The target was acylphosphatase, a small enzyme that hydrolyzes acyl phosphates. Its site for the binder lay mostly on β-strands, where hydrophobic and aromatic side chains were bordered by charged ones.

Target sequence: MSESPHDHAGDPVRLSAWVHGHVQGVGFRWWTRSRALESGLTGYARNAPDGRVHVIAEGPRERCERLLELLRSGTTPGRVSLVVESWEPARGDLTGFEER

The starting design was a helical minibinder of 75 residues: MSEQLEAARRIIRVYRREFEEFRRRNPDPAAQRALLQVFARGFVAYVKANISPELREEAQELLHEFLQEALRLID

Predicted structure:
Amino acid sequence: MSESPHDHAGDPVRLSAWVHGHVQGVGFRWWTRSRALESGLTGYARNAPDGRVHVIAEGPRERCERLLELLRSGTTPGRVSLVVESWEPARGDLTGFEER
Amino acid sequence: MSEQLEAARRIIRVYRREFEEFRRRNPDPAAQRALLQVFARGFVAYVKANISPELREEAQELLHEFLQEALRLID
């Protein structure tokens, strides 16, 4: 459920963040989901076979930027070495925030 | 197209050379990770602008391999 006052108070964006580090098997996806839900974002955090986690988050840009800052903050489970982000227009095809 | 991926590979080779040079002058691991972040952001932008959507996953793999190699050197 979106917590934004307006769906069009700025076009929603899609954050694609690839997270490198010791981030699988340590509660990182659960932590990321919790932070995203607290920010009213939809998306998912997915374990990739190569040890990265791929975080997709959609919503207002400032909230996606806050999530990105948290991923880099040193407060996550495990240890984040580097986050590679890219930005796209939101697709609007996601509900909730999943661990994948 | 293979030409698009070859162009992407050339960019990665430039990043590798520049990273090696930067490390010689800058031993601080935080500065080295910051440079990798700059490279990664630039490469993502390049791929979006210049690489056909069907080749983007392969292009991303080039970046991933470089970043993993580079991060091991910082550790």

From the binder's second helix, Ala40 rested on target Val84, Gln37 hydrogen-bonded to the backbone of target Val83, and Arg41 paired with target Glu85. From the third, Leu67 and Leu71 covered target His20 and Leu82, while His64 met target Asp50 and Arg52. All structures and changes in binding described here came from computation, not measurement.

The Gln68Asn variant, altered in the third helix, did essentially nothing to predicted binding relative to the start. The glutamine had grazed target His20, Asp50 and Arg52, whereas the shorter asparagine hydrogen-bonded to His20. That bond may only have repaid the cost of displacing water, and the replacement was not kept.

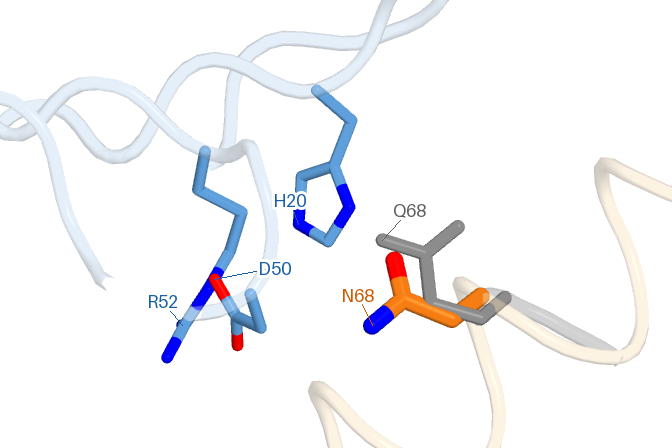
Gln68Asn beside target His20, Asp50 and Arg52, with the old side chain gray, the new one orange and target residues blue. Here and below, any dashes link polar atoms that lie close in one sampled model; the text follows the consensus of the predictions, so the two can differ.

With Gln60Met, also in the third helix, the binder was predicted to hold the target far more firmly. The glutamine had made no lasting contact, and the methionine only brushed target Val84. Nearby, however, binder His64 gained packing against target His20 and Val84, and binder Gln68 against target His20. The nonpolar side chain may therefore have helped the helix settle onto the sheet. This became the best design so far.

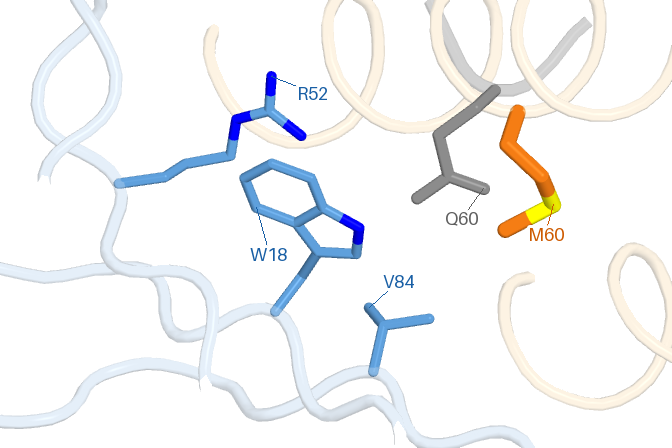
Gln60Met with target Trp18, Arg52 and Val84.

Introduced into this Met60 binder, Gln68Asn was an improvement for computed binding. The glutamine had lain against target His20 and bonded to the backbone of target Asp50; the asparagine hydrogen-bonded to both residues. A previously neutral replacement thus helped once Met60 was present, perhaps because the shorter amide could now reach both partners. Both replacements were carried forward.

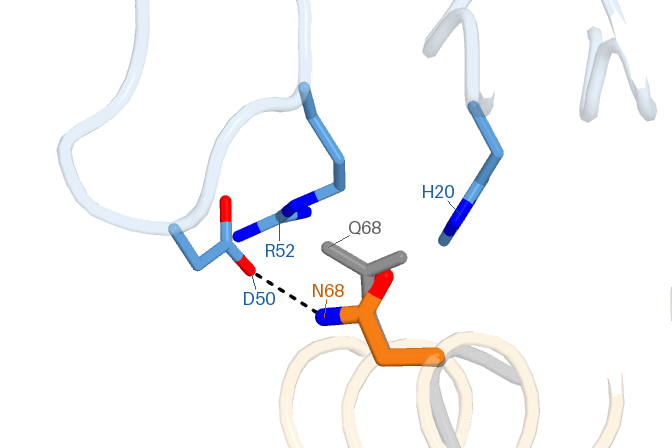
Gln68Asn with target His20, Asp50 and Arg52.

For Asn26Glu, the predicted verdict against the best design so far was neutral. Neither residue engaged the target from this binder loop, so the added charge had no evident partner there. Asn26 was retained.

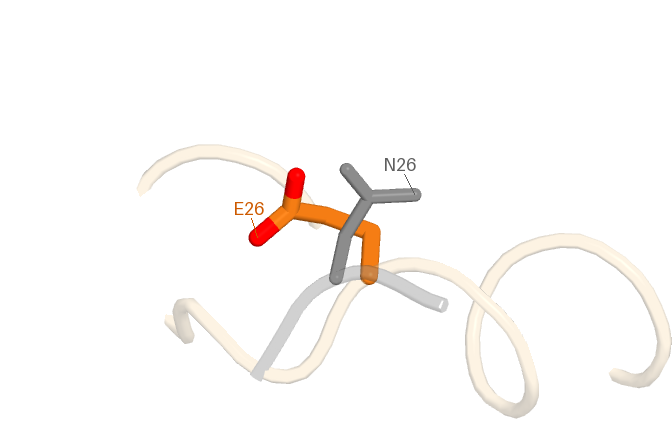
Asn26Glu, with no target residue near enough to draw.

The binder was next changed by Arg41Ala, and modelled binding was impaired. In the second helix, the arginine had formed a salt bridge with target Glu85 while lying near the like charge of target Arg72. Alanine reached neither. The lost attraction apparently outweighed both the relief from repulsion and a new hydrogen bond between binder His64 and target Arg52, and Arg41 stayed.

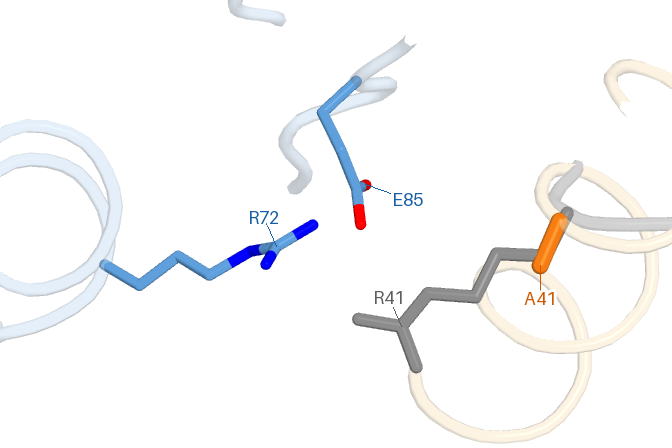
Arg41Ala with target Arg72 and Glu85.

The Val44Asn variant, one turn along that helix, greatly reduced predicted binding and was set aside. Valine had lightly touched target Val84, Glu85 and Ser86, and asparagine kept only the faint contacts with the latter two. An amide is costly to dehydrate and less suited to nonpolar surroundings, which may have mattered more than the small change in contacts suggested.

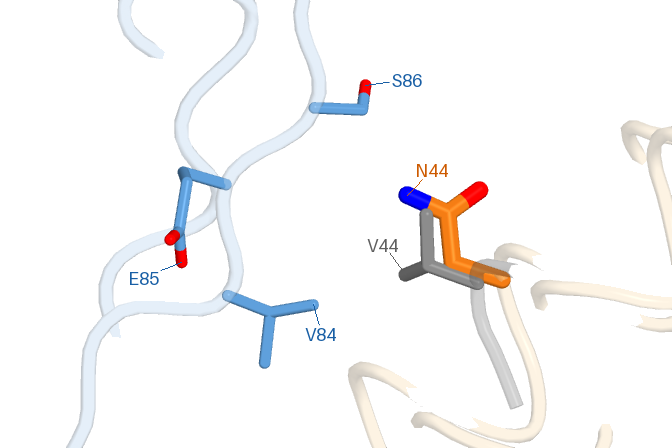
Val44Asn with target Val84, Glu85 and Ser86.

With Val44Met, the binder was expected to hold the target much less firmly. Yet methionine pressed against target Val84 and Glu85, which valine had only skimmed, so the contacts did not explain the loss. Possibly the longer, more flexible chain disturbed the seating of the helix. Valine remained.

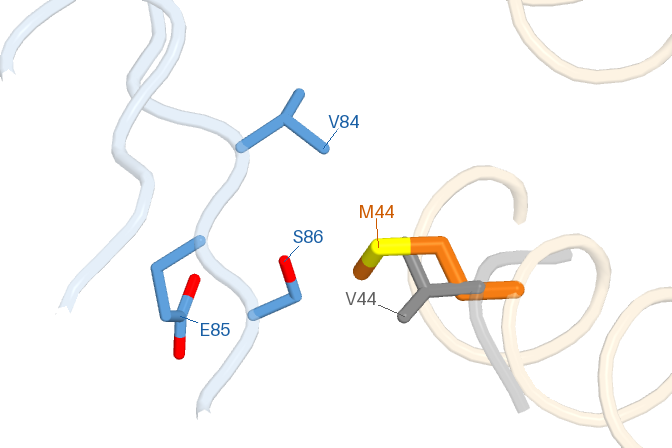
Val44Met with target Val84, Glu85 and Ser86.

Placed in the second helix, Ala40Thr was a large setback for predicted binding and was dropped. The alanine methyl group had sat directly on target Val84, whereas the threonine variant could not be placed reliably on the target. A branched, partly polar side chain probably did not fit so close an approach of helix to strand.

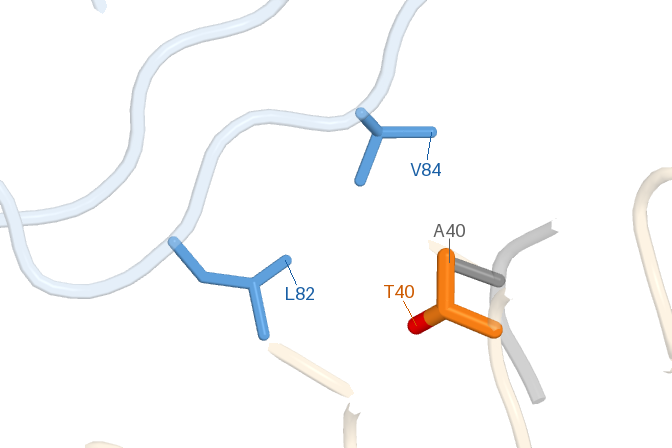
Ala40Thr with target Leu82 and Val84.

The computed verdict on Leu67Arg, in the third helix, was strongly unfavorable. Leucine had nestled against target His20 and Leu82; with arginine, no dependable bound arrangement emerged. The likely cause was a long, charged side chain entering a largely nonpolar contact, and leucine was kept.

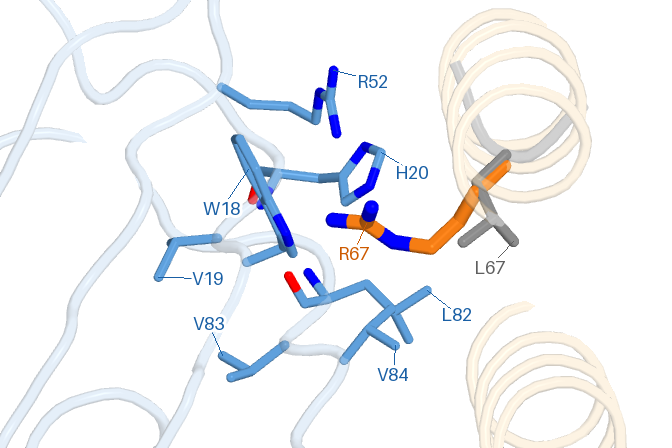
Leu67Arg laid onto the earlier design's pose, with target residues including His20, Arg52, Leu82 and Val84.

When the same helix was changed by His64Glu, a severe impairment of predicted binding followed. Histidine had fitted among target Trp18, His20, Arg52 and Val84 and hydrogen-bonded to His20. The glutamate variant had no well-defined binding mode and was discarded. Any attraction to target Arg52 seemingly could not make up for the ring's packing.

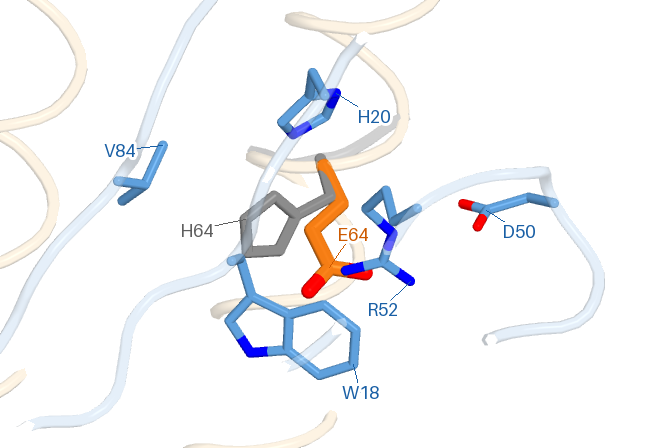
His64Glu laid onto the earlier design's pose, with target Trp18, His20, Asp50, Arg52 and Val84.

The Leu67Phe variant reduced modelled binding and was not adopted. Phenylalanine preserved leucine's contact with target Leu82 but exchanged target His20 for Val84, while binder Leu36 also came against target Leu82. Hydrophobic character alone thus appeared insufficient, and leucine's shape may have better suited the surface beside target His20.

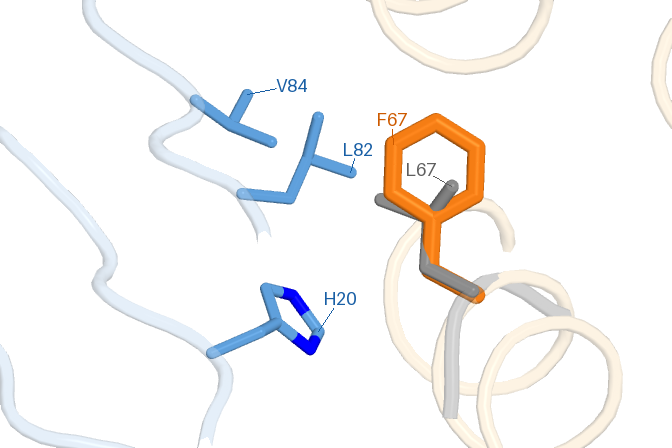
Leu67Phe with target His20, Leu82 and Val84.

With Ala8Gly, the binder was predicted to hold the target about as firmly as before. This first-helix position made no persistent contact with the target in either form, consistent with a methyl group that contributed little to recognition. Alanine stayed.

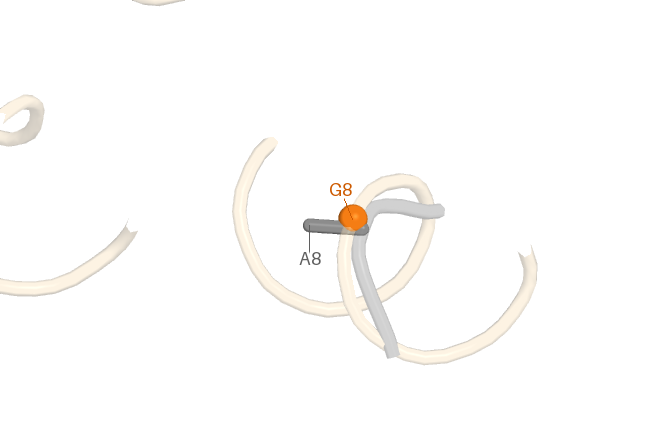
Ala8Gly, with no target residue close enough to show.

Introduced into the second helix, Val44Phe was a major setback for computed binding. The ring leaned on target Ser86 but gave up valine's light contacts with target Val84 and Glu85, while binder His64 gained a hydrogen bond to target Arg52. Together with the asparagine and methionine results, this suggested a position needing a side chain both compact and nonpolar. Valine was again retained.

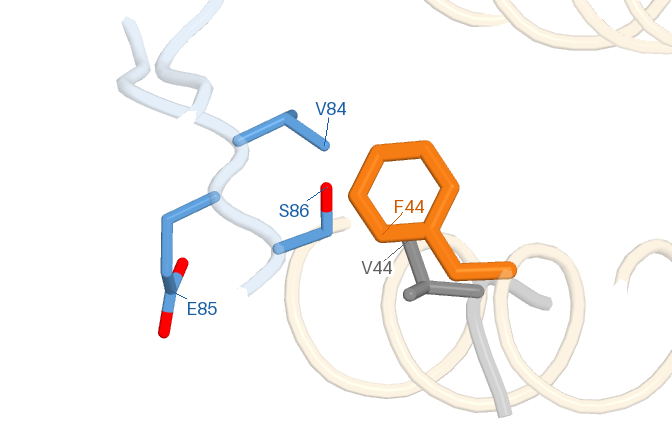
Val44Phe with target Val84, Glu85 and Ser86.

For His64Tyr, the predicted verdict was sharply unfavorable. The variant yielded no trustworthy complex and was left behind. Although tyrosine is also aromatic, it was probably too long for the space that histidine occupied among target Trp18, His20, Arg52 and Val84, with its hydrogen-bonding group differently placed.

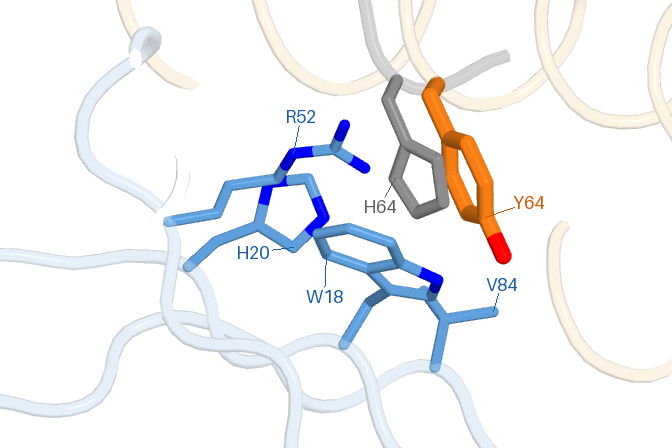
His64Tyr with target Trp18, His20, Arg52 and Val84.

The first helix was changed by Val14Gly, and predicted binding was enhanced. Neither residue made sustained contact with the target, so the contacts offered no explanation. An indirect effect on the binder's fold was possible, although glycine usually destabilizes helices. Gly14 joined Met60 and Asn68 in the best design so far.

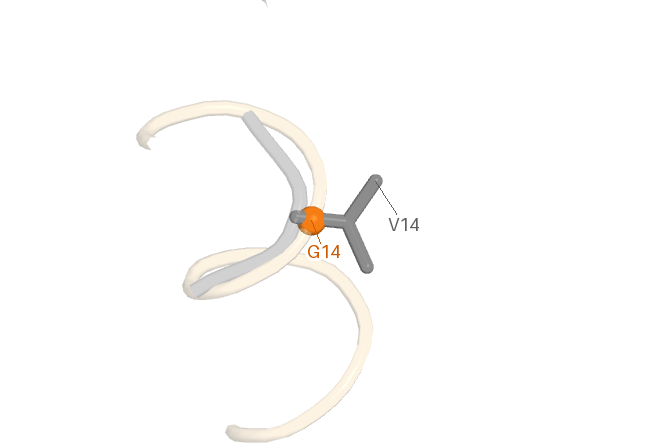
Val14Gly, with no target residue within drawing range.

Relative to that design, the His64Gln variant greatly reduced expected binding and was rejected. Glutamine preserved the hydrogen bond to target His20 and the packing with target Trp18 and Arg52, but no longer lay against target His20 or Val84. Read alongside glutamate and tyrosine, it implied that the site rewarded histidine's combination of a small, flat ring and a well-placed polar atom.

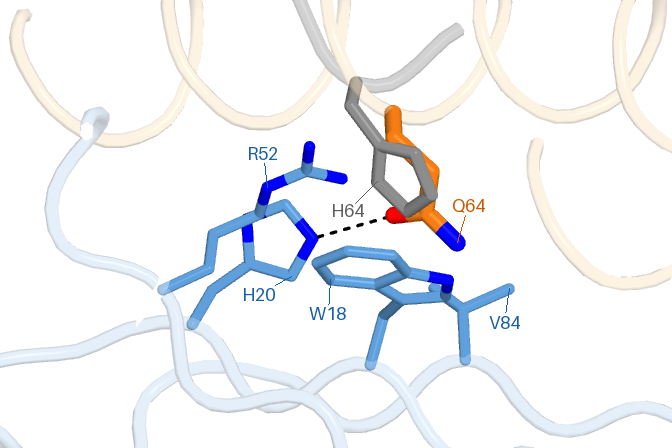
His64Gln with target Trp18, His20, Arg52 and Val84.

The best design overall carried Val14Gly, Gln60Met and Gln68Asn. It had a confidently modelled interface and was predicted to bind far better than the start.

Final sequence: MSEQLEAARRIIRGYRREFEEFRRRNPDPAAQRALLQVFARGFVAYVKANISPELREEAMELLHEFLNEALRLID

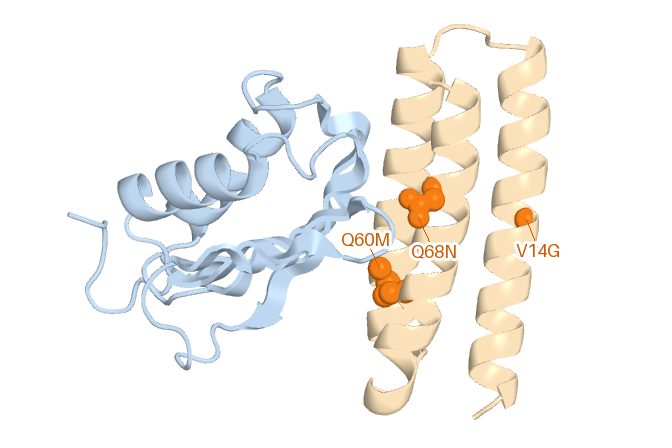
The final complex, with the target pale blue, the binder pale orange and side chains that differ from the start as orange spheres.

The predictions favored a binder that laid two helices closely across the target's strands. On the second helix, they favored a small Ala40 against target Val84, a compact, nonpolar Val44 beside target Ser86, and a positive Arg41 opposite target Glu85. On the third, they favored His64 among target Trp18, His20, Arg52 and Val84, and an aliphatic Leu67 on target His20 and Leu82. Binder Met60 gave the largest predicted gain, and in its presence the short amide of Asn68 was preferred for bonding to target His20 and Asp50.

Other contacts in the final model were never tested by replacement. These included binder Gln37 with the backbone of target Val83, binder Leu71 with target His20 and Ser81, and salt bridges from binder Glu61 and Asp75 to target Arg52 and Arg79, respectively. Away from the interface, binder Gly14 was favored for reasons that remained unclear.

The changes to avoid in the binder, according to the predictions, were added bulk or polarity at positions 40 and 44, loss of the salt bridge at 41, a charge or aromatic ring at 67, and substitutes for His64 that reproduced only part of its chemistry.